# Mutating a minibinder against an RNA polymerase sigma factor domain

The target was an RNA polymerase sigma factor 70 region 4 type 2 domain-containing protein from Pseudomonadota.

Target sequence: MPDSTSNPELIGALALHYDDLVAYIRRRFQGSQFAREVVHDVCVQLLEKPPQQPVKLPFAFLRKVSFNKAIDRRRADNSRAALIDYTADVPDWHVHDLDGAASLDFEQQLHALLAIIDSLPARARQVFLLHRIHGMPQKEIATELGISLNMVTQHFSRAMHTIARQWEPARRALATP

Starting binder sequence: MTEEEKKKILGELIVDIYLGLFEPGVSFKGIEEIILLKSDDPNILPFIAVVKDSEGNIREFEFLFNEKTKRVAWREIK

Structure prediction before any mutation:
Amino acid sequence: MPDSTSNPELIGALALHYDDLVAYIRRRFQGSQFAREVVHDVCVQLLEKPPQQPVKLPFAFLRKVSFNKAIDRRRADNSRAALIDYTADVPDWHVHDLDGAASLDFEQQLHALLAIIDSLPARARQVFLLHRIHGMPQKEIATELGISLNMVTQHFSRAMHTIARQWEPARRALATP
Amino acid sequence: MTEEEKKKILGELIVDIYLGLFEPGVSFKGIEEIILLKSDDPNILPFIAVVKDSEGNIREFEFLFNEKTKRVAWREIK
């Protein structure tokens, strides 16, 4: 049953654009089932707790909410990164170019960073990759590795500290011919 | 490291360089997650960066990186 707190235009936009919202999420994240689940969660959320204020651009609002839900759901799934087809022609983007010398330096900086990560002590590297790169919550890492949450936090902090300490000098050394 | 892991680390480097210049309080330590996106163009690496600024706020940015030209484009997702 609709009630006085629902935005009729928002409900109409949900009904009208459901397939477009699913396609939008599917393009940005891999998986047709994932995209449908995200949009379904958004629909349920908005029907249960409609926005307190009128929404001027319902489809743009729905895309933003759906995208944010997809990000949240992806972090909770602790899965491989979703792959989505994306076309880069959007006029409101900030753009920056590297010149040729900066481009070579960038590749050297990347290799130096990868080497620093590879040189981390085994457990610190493992925690860093699981948490930072694969998105696993530290509590789950603790369970998976059979160590305390405090130990996971310490390993992650030491990895980040080591990277920060070693990365800055490596950046400067590579930037100086 | 896998190719996926290397691409995410590339994304972290891009964020550290560019957001550090243009978005106050964002740094390598503040990067929470890099989410790789699929691209029809083999030279384009699209990704989402989730960052925590120095105030503790979570902010989200969409990035496009051209691996051939080294051009970077980004916008904040609001």

All structures and binding effects below were predicted by computation, not measured.

## Candidate 1: Leu13 to Tyr, Lys29 to Ala, Ile31 to Ala, Phe63 to Tyr

The binder's helical Leu13 rested against target Phe106, Leu110 and Trp167. Binder Lys29 had no steady partner, while Ile31 and Phe63 grazed target Arg132 and Trp93, respectively.

Scored the four mutations. Verdict: a predicted loss, so the starting design remained the running best. No reliable pose emerged. Tyrosine may have been too bulky for leucine's hydrophobic site, but that mutation was not tested alone.

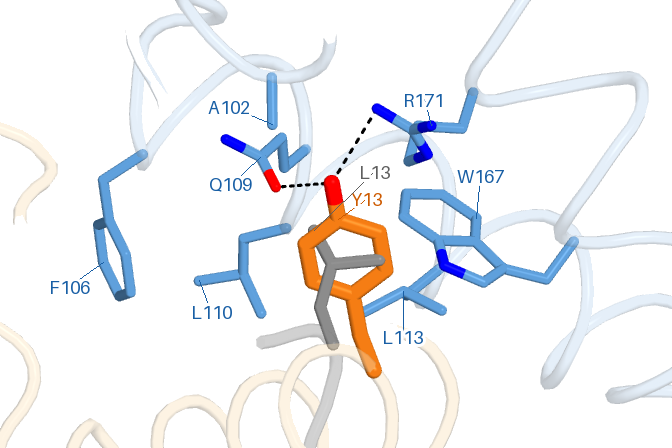
Leu13 to Tyr near target Phe106, Leu110 and Trp167, with the old side chain gray, the new one orange and target residues blue. Dashes in these pictures mark polar contacts in a single prediction; the description keeps to bonds found in a majority of the models.

## Candidate 2: Lys29 to His, Glu62 to Ser, Arg71 to Lys

Binder Lys29 lay free in a loop. On the binder's strands, Glu62 touched target Trp93, and Arg71 met target Val95 and salt-bridged to Asp97.

With these mutations introduced, binding was predicted to stay about the same, and none was kept. In a shifted pose, His29 reached target Met160, and Ser62 added a hydrogen bond to target Asn78. Lys71 touched target Tyr86 and Asp97 without the salt bridge, so gains and losses may have cancelled.

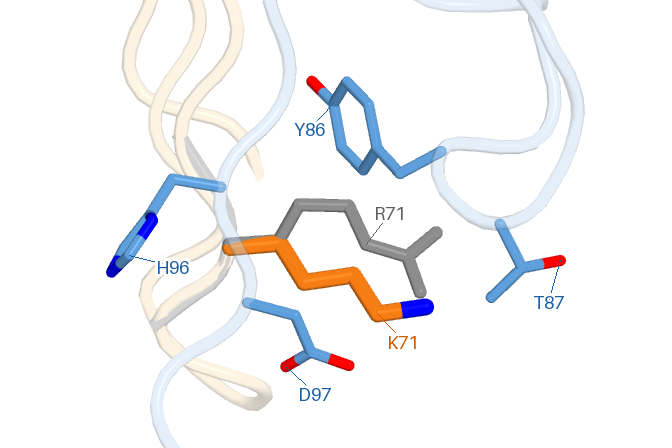
Arg71 to Lys near target Tyr86 and Asp97, with the old binder laid onto the new pose.

## Candidate 3: Glu33 to Lys, Glu62 to Lys, Val72 to Arg

Binder Glu33 had no lasting contact, and Glu62 lay against target Trp93. Binder Val72 paired with target His96 through a backbone hydrogen bond.

The three mutations likely made a looser binder than the running best, by prediction, and were dropped. The complex could not be placed confidently. The added positive charge might have been unwelcome, or arginine might have disturbed the strand pairing.

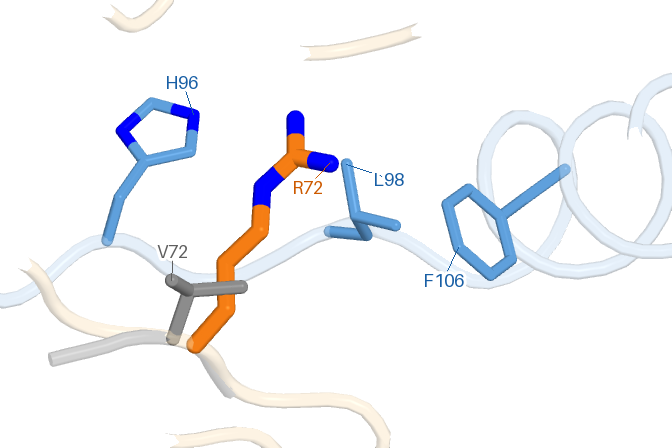
Val72 to Arg near target His96, Leu98 and Phe106, with the variant laid onto the earlier pose.

## Candidate 4: Lys29 to Glu, Leu36 to His, Ala73 to Phe

Binder Lys29 was unpartnered, Leu36 brushed target Leu83, and Ala73, on the pairing strand, touched target Trp93.

Scored the three together. Verdict: a predicted gain, and a new running best. The pose moved, with Phe73 covering target Trp93 and Val95, Glu29 meeting target Met160 and Ala164, and His36 grazing target Lys64. The aromatic ring plausibly buried more surface than alanine could, though credit could not be divided.

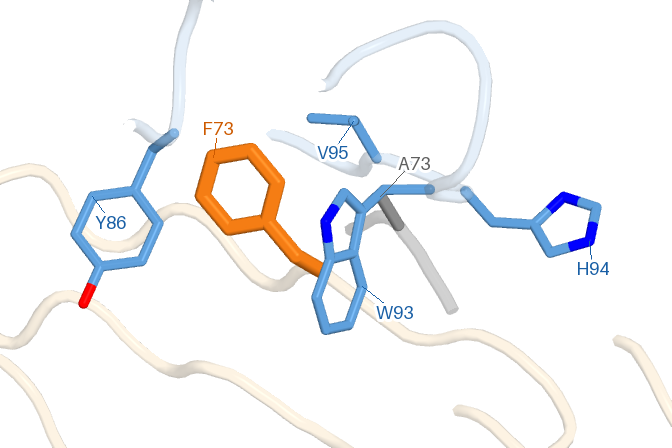
Ala73 to Phe beside target Trp93 and Val95.

## Candidate 5: Ile17 to Thr, Glu62 to Met, Arg75 to Glu

The binder's Ile17 packed against target Phe106 and Leu174. Binder Glu62 salt-bridged to target Arg28 and touched Trp93. Binder Arg75 met target Asp92 and Trp93, close to the like-charged Arg28.

Introducing these mutations was predicted to weaken binding, so they were discarded. No dependable pose was found. A smaller, polar threonine may have suited the hydrophobic patch poorly, and methionine could not form Glu62's salt bridge.

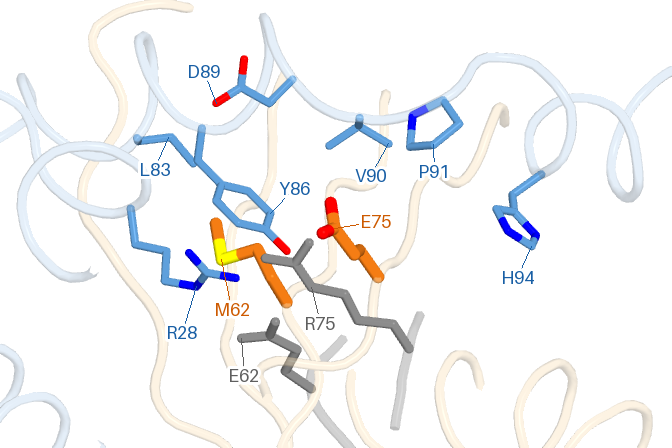
Arg75 to Glu and Glu62 to Met near target Arg28, Tyr86 and His94.

## Candidate 6: Leu64 to Lys, Arg75 to Lys

The binder's strand residue Leu64 lay against target Tyr86 and Trp93. Binder Arg75 still touched target Asp92 and Trp93, near Arg28.

The pair likely made a much looser binder, according to the prediction, and was not kept. With the pose uncertain, no contacts explained the drop, and neither lysine could be blamed individually.

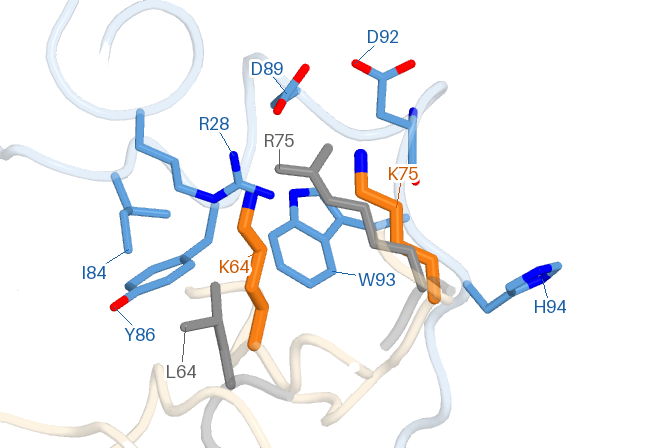
Arg75 to Lys and Leu64 to Lys near target Tyr86, Asp92 and Trp93, with the variant laid onto the earlier pose.

## Candidate 7: Glu12 to Gln, Tyr18 to Phe, Leu37 to Asp

Binder Glu12 salt-bridged to target Arg132 and touched Ile133, while binder Tyr18 hydrogen-bonded to target His96. In a binder loop, Leu37 leaned on target Lys64 and Phe67.

Scored the set. Verdict: a large predicted loss, leaving the running best unchanged. No trustworthy pose formed. The mutations removed a charge and a hydroxyl, and put a carboxylate where leucine had met an aromatic ring. Any of these might have contributed.

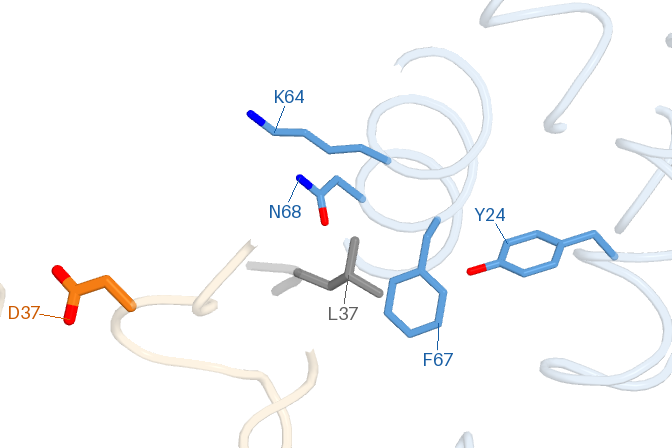
Leu37 to Asp near target Lys64 and Phe67, with the variant laid onto the earlier pose.

## Candidate 8: Asp16 to Leu, Leu64 to Lys

On the binder's helix, Asp16 hydrogen-bonded to target Trp167 and salt-bridged to Arg171. Binder Leu64 rested on target Tyr86 and Trp93.

With both mutations in place, binding was expected to weaken sharply, and the candidate was set aside. Its pose was unresolved. Leucine could make neither of aspartate's polar bonds, which may have mattered in this particular combination.

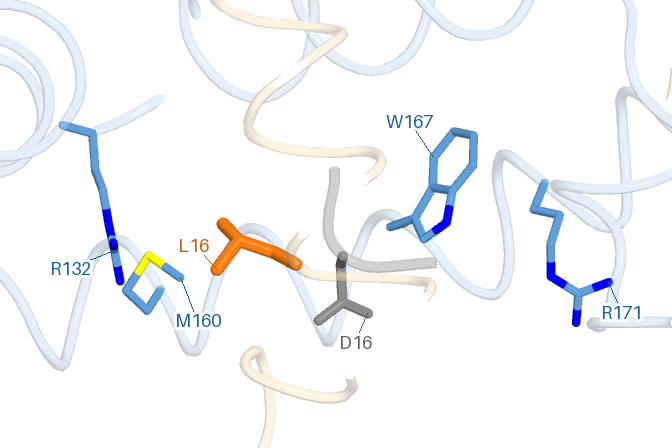
Asp16 to Leu near target Trp167 and Arg171.

## Candidate 9: Lys8 to Gln, Leu10 to Lys

Both sites lay on the binder's helix, where Lys8 touched target Ile133 and Leu10 touched target Phe106 and Leu110.

The pair likely made a tighter binder, as modelled, and became the running best. Gln8 retained target Ile133, while Lys10 retained only Leu110, presumably through its hydrocarbon stem. Binder Glu5 gained packing on target Leu129 and Ile133, but the mutated residues' own contacts did not explain the improvement.

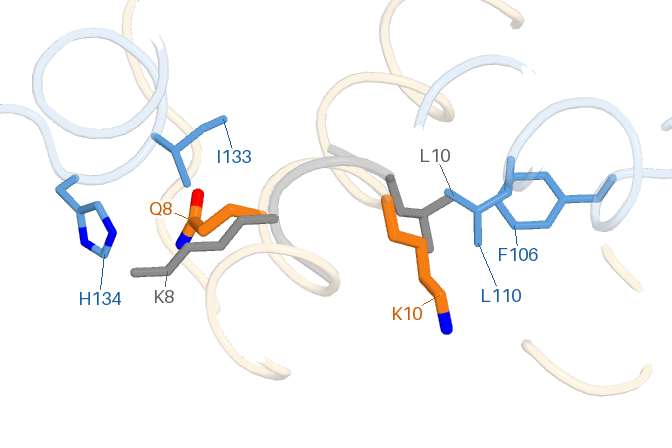
Leu10 to Lys and Lys8 to Gln near target Phe106, Leu110 and Ile133.

## Candidate 10: Leu21 to Lys

The binder's helical Leu21 made only glancing contact with target His96.

Scored Leu21 to Lys. Verdict: a predicted gain, carried forward. Lys21 also just grazed target His96. Elsewhere, binder Arg75 gained a salt bridge to target Asp92, and binder Ile48 met target Arg63. The benefit belonged to this mutation but seemed indirect, or perhaps lysine simply suited a lightly buried site.

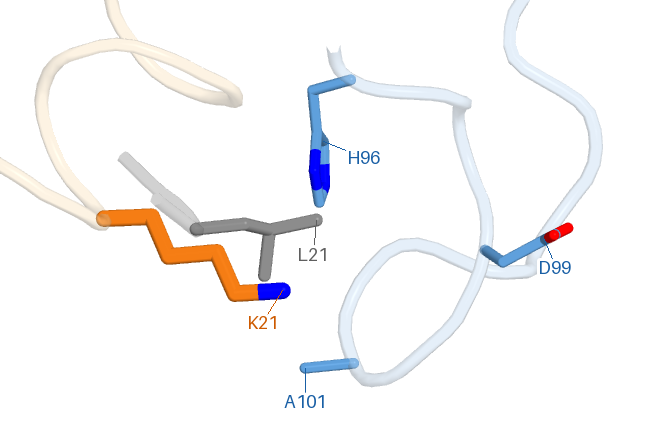
Leu21 to Lys near target His96, Asp99 and Ala101.

## Candidate 11: Glu33 to Val, Ile35 to Val

On the binder's first strand, Glu33 touched target Leu57, and Ile35 touched target Ala60 and Lys64.

With the two valines introduced, predicted binding stayed about the same, and the running best stood. The binder shifted, bringing Val33 onto target Phe67 and leaving Val35 without a steady partner. One salt bridge disappeared elsewhere and another formed, suggesting that this region could trade contacts cheaply.

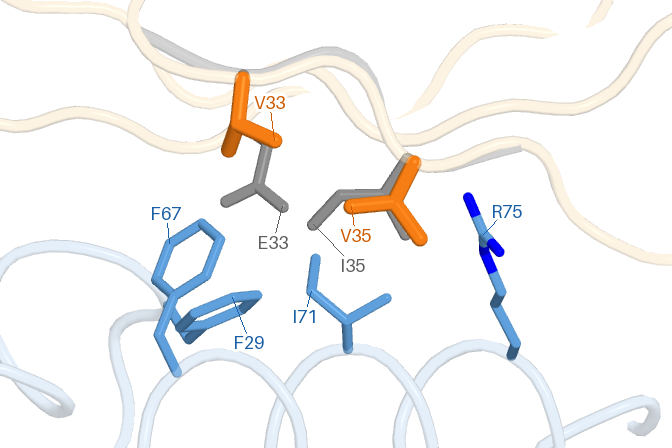
Ile35 to Val and Glu33 to Val near target Phe67 and Ile71, with the old binder laid onto the new pose.

## Candidate 12: Glu12 to Tyr, Asp16 to Leu, Leu64 to Lys

Binder Glu12 and Asp16 salt-bridged to target Arg132 and Arg171, respectively, and Asp16 also hydrogen-bonded to target Trp167. Binder Leu64 lay on target Tyr86 and Trp93.

The trio likely made a tighter binder than the running best, by prediction, and replaced it. In a rearranged pose, Tyr12 packed on target Ile133, Leu16 brushed Trp167 and binder Lys64 kept Trp93. Binder Phe28 also reached target Phe128, so hydrophobic packing may have compensated for the lost bridges. Two of these mutations had fared badly in candidate 8; Tyr12, the mutations kept since then, or both could have made the difference.

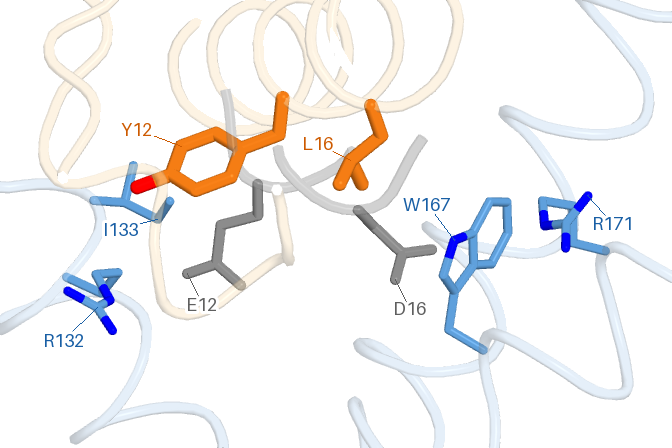
Glu12 to Tyr and Asp16 to Leu near target Arg132, Ile133, Trp167 and Arg171.

## Candidate 13: Gly20 to Ala, Glu29 to Val, Val51 to Tyr, Arg75 to Lys

Binder Gly20 and Val51 had no steady partners. Binder Glu29 touched target Met160 and made a backbone hydrogen bond to Arg132, while binder Arg75 rested on target Trp93.

Scored all four. Verdict: a predicted gain, and all were kept. Ala20 reached target Leu174, Val29 packed on target Met160 and His161, Lys75 kept target Trp93, and Tyr51 stayed unpartnered. Binder Leu16 and Ile17 also gained target Leu113 and Leu174, respectively. Fuller nonpolar packing, perhaps with alanine steadying the helix, was a plausible shared cause.

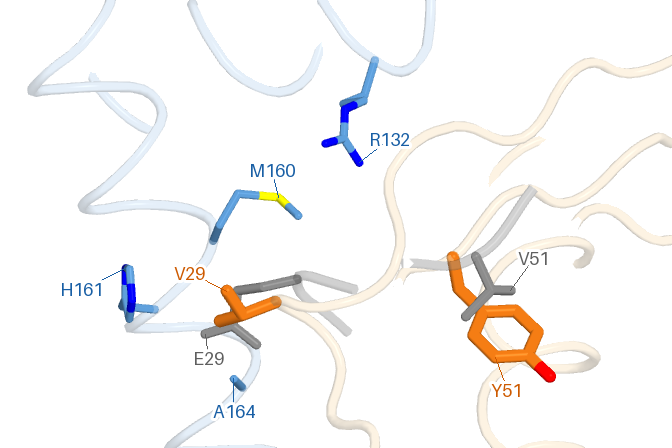
Glu29 to Val and Val51 to Tyr, with target Met160, His161 and Ala164.

## Candidate 14: Val29 to Ser, Ile31 to Gln

In the binder's loop, Val29 sat against target Met160 and His161, and Ile31 made a backbone hydrogen bond to target Arg132.

Introducing both was predicted to weaken binding greatly, so neither was retained. Ser29 lost steady contact and Gln31 only skimmed target Arg132. The pose moved, and binder Leu16 and Ala20 left target Leu113 and Leu174. The loop may have helped hold the helix in place.

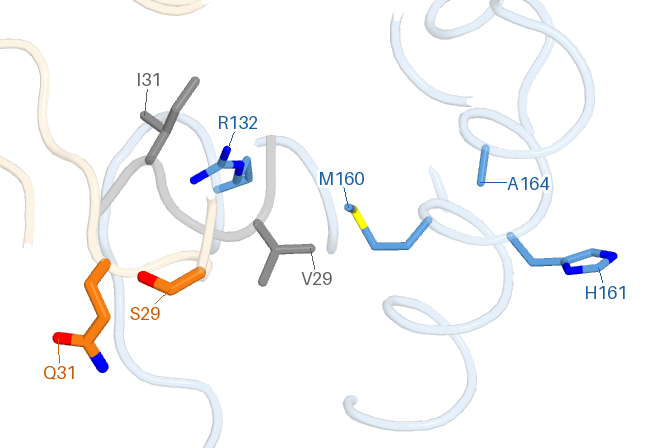
Val29 to Ser and Ile31 to Gln near target Arg132, Met160 and His161.

## Candidate 15: Leu16 to Ile, Lys78 to Gly

Binder Leu16 packed against target Leu113 and Trp167. The binder's terminal Lys78 grazed target Arg74.

These mutations likely made a far looser binder, as computed, and were dropped. Ile16 kept only target Trp167, Gly78 had no stable contact, and the shifted helix lost target Leu174. Isoleucine branches closer to the backbone and may have fitted less well, although glycine's share was unknown.

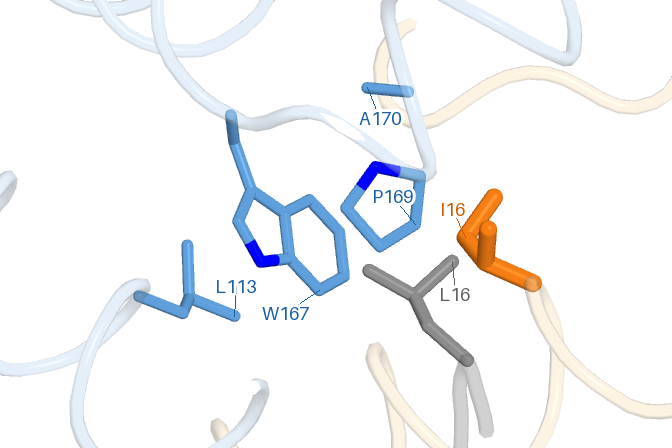
Leu16 to Ile near target Leu113 and Trp167.

## Candidate 16: Glu33 to Ser

The binder's Glu33 now touched target Tyr24 and salt-bridged to target Arg28 and Arg63.

Scored Glu33 to Ser. Verdict: neutral in the prediction, and not adopted. Ser33 held none of those contacts. The salt bridges apparently contributed little, perhaps because water solvated those charges about as well.

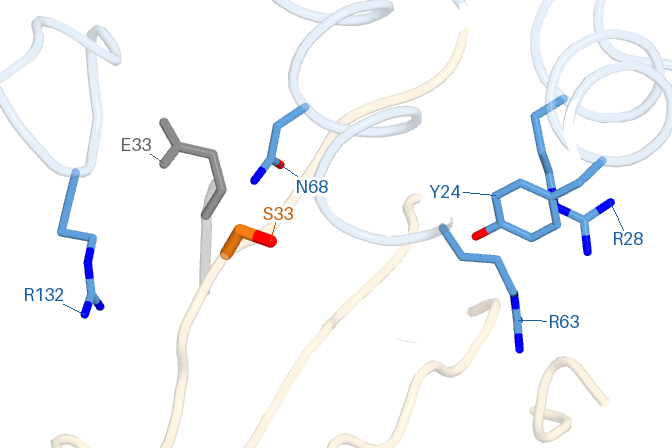
Glu33 to Ser near target Tyr24, Arg28 and Arg63.

## Candidate 17: Ile9 to Thr, Arg71 to Asn

The binder's helical Ile9 nestled among target Leu113, Leu114, Ile117 and Ile133. Binder Arg71 touched target Val95 and salt-bridged to Asp97.

With both introduced, binding was expected to weaken greatly, and the running best was retained. In an altered pose, Thr9 only brushed the hydrophobic cluster and Asn71 lost its partners. Underfilling that cluster was a plausible cause, since candidate 2 had tolerated losing the bridge, but neither mutation was isolated.

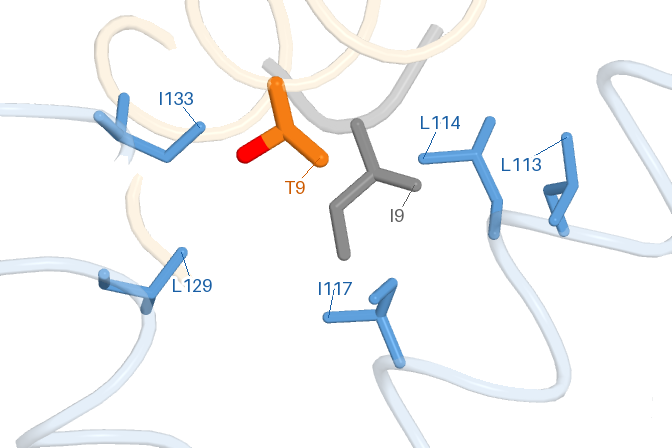
Ile9 to Thr among target Leu113, Leu114, Ile117 and Ile133.

## Candidate 18: Tyr12 to Gln, Ala20 to Ser, Val29 to Glu

Binder Tyr12 lay on target Ile133, Ala20 on target Leu174, and Val29 on target Met160 and His161.

The three mutations likely made a much looser binder, by prediction, and were discarded. Gln12 hydrogen-bonded to target Arg132 instead, Ser20 lost its contact, and Glu29 kept only target Met160. Glutamate had served at position 29 in earlier running bests, so the combined loss of packing seemed the likelier explanation.

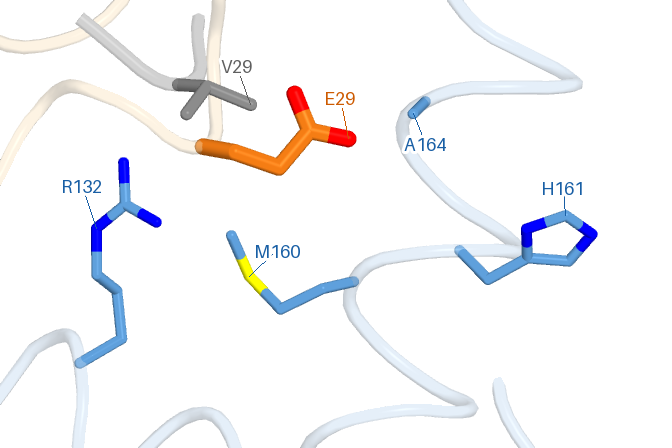
Val29 to Glu near target Met160 and His161.

## What the predictions favored for this target

The best design was candidate 13, which accumulated the mutations of candidates 4, 9, 10, 12 and 13. It was predicted to bind far better than the start, with a confidently modelled interface.

Final binder sequence: MTEEEKKQIKGYLIVLIYLAKFEPGVSFVGIEEIIHLKSDDPNILPFIAVYKDSEGNIREFEFKFNEKTKRVFWKEIK

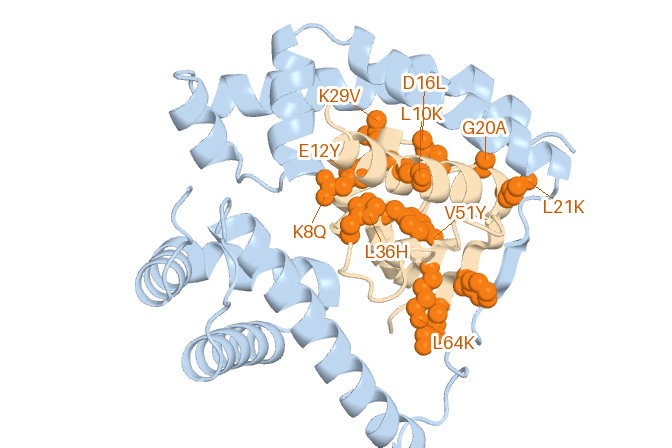
The final complex, with the target pale blue, the binder pale orange and side chains that differ from the start as orange spheres.

The predictions favored a helix with a well-fitted hydrophobic face. Binder Ile9 filled the site formed by target Leu113, Leu114, Ile117 and Ile133, with binder Tyr12 also covering Ile133. Binder Leu13, Leu16, Ile17 and Ala20 spanned target Phe106, Leu110, Leu113, Trp167 and Leu174. In the following loop, nonpolar Phe28 and Val29 gathered around target Met160, while the backbone of residues 31 and 32 bonded to target Arg132.

They also favored a strand pairing its backbone with target His94, His96 and Leu98 through binder Trp74, Val72 and Lys70. Alongside, an aromatic Phe73 covered target Trp93 and Val95, and basic Lys70 and Arg71 met target Glu107 and Asp97. Lysine suited binder position 21, whereas the salt bridges from position 33 appeared dispensable.

The candidates argued against small polar residues at binder positions 9, 17, 20 and 29, tyrosine at 13, isoleucine at 16 and arginine at 72. Each was tried only alongside other mutations, so these cautions remained inferences.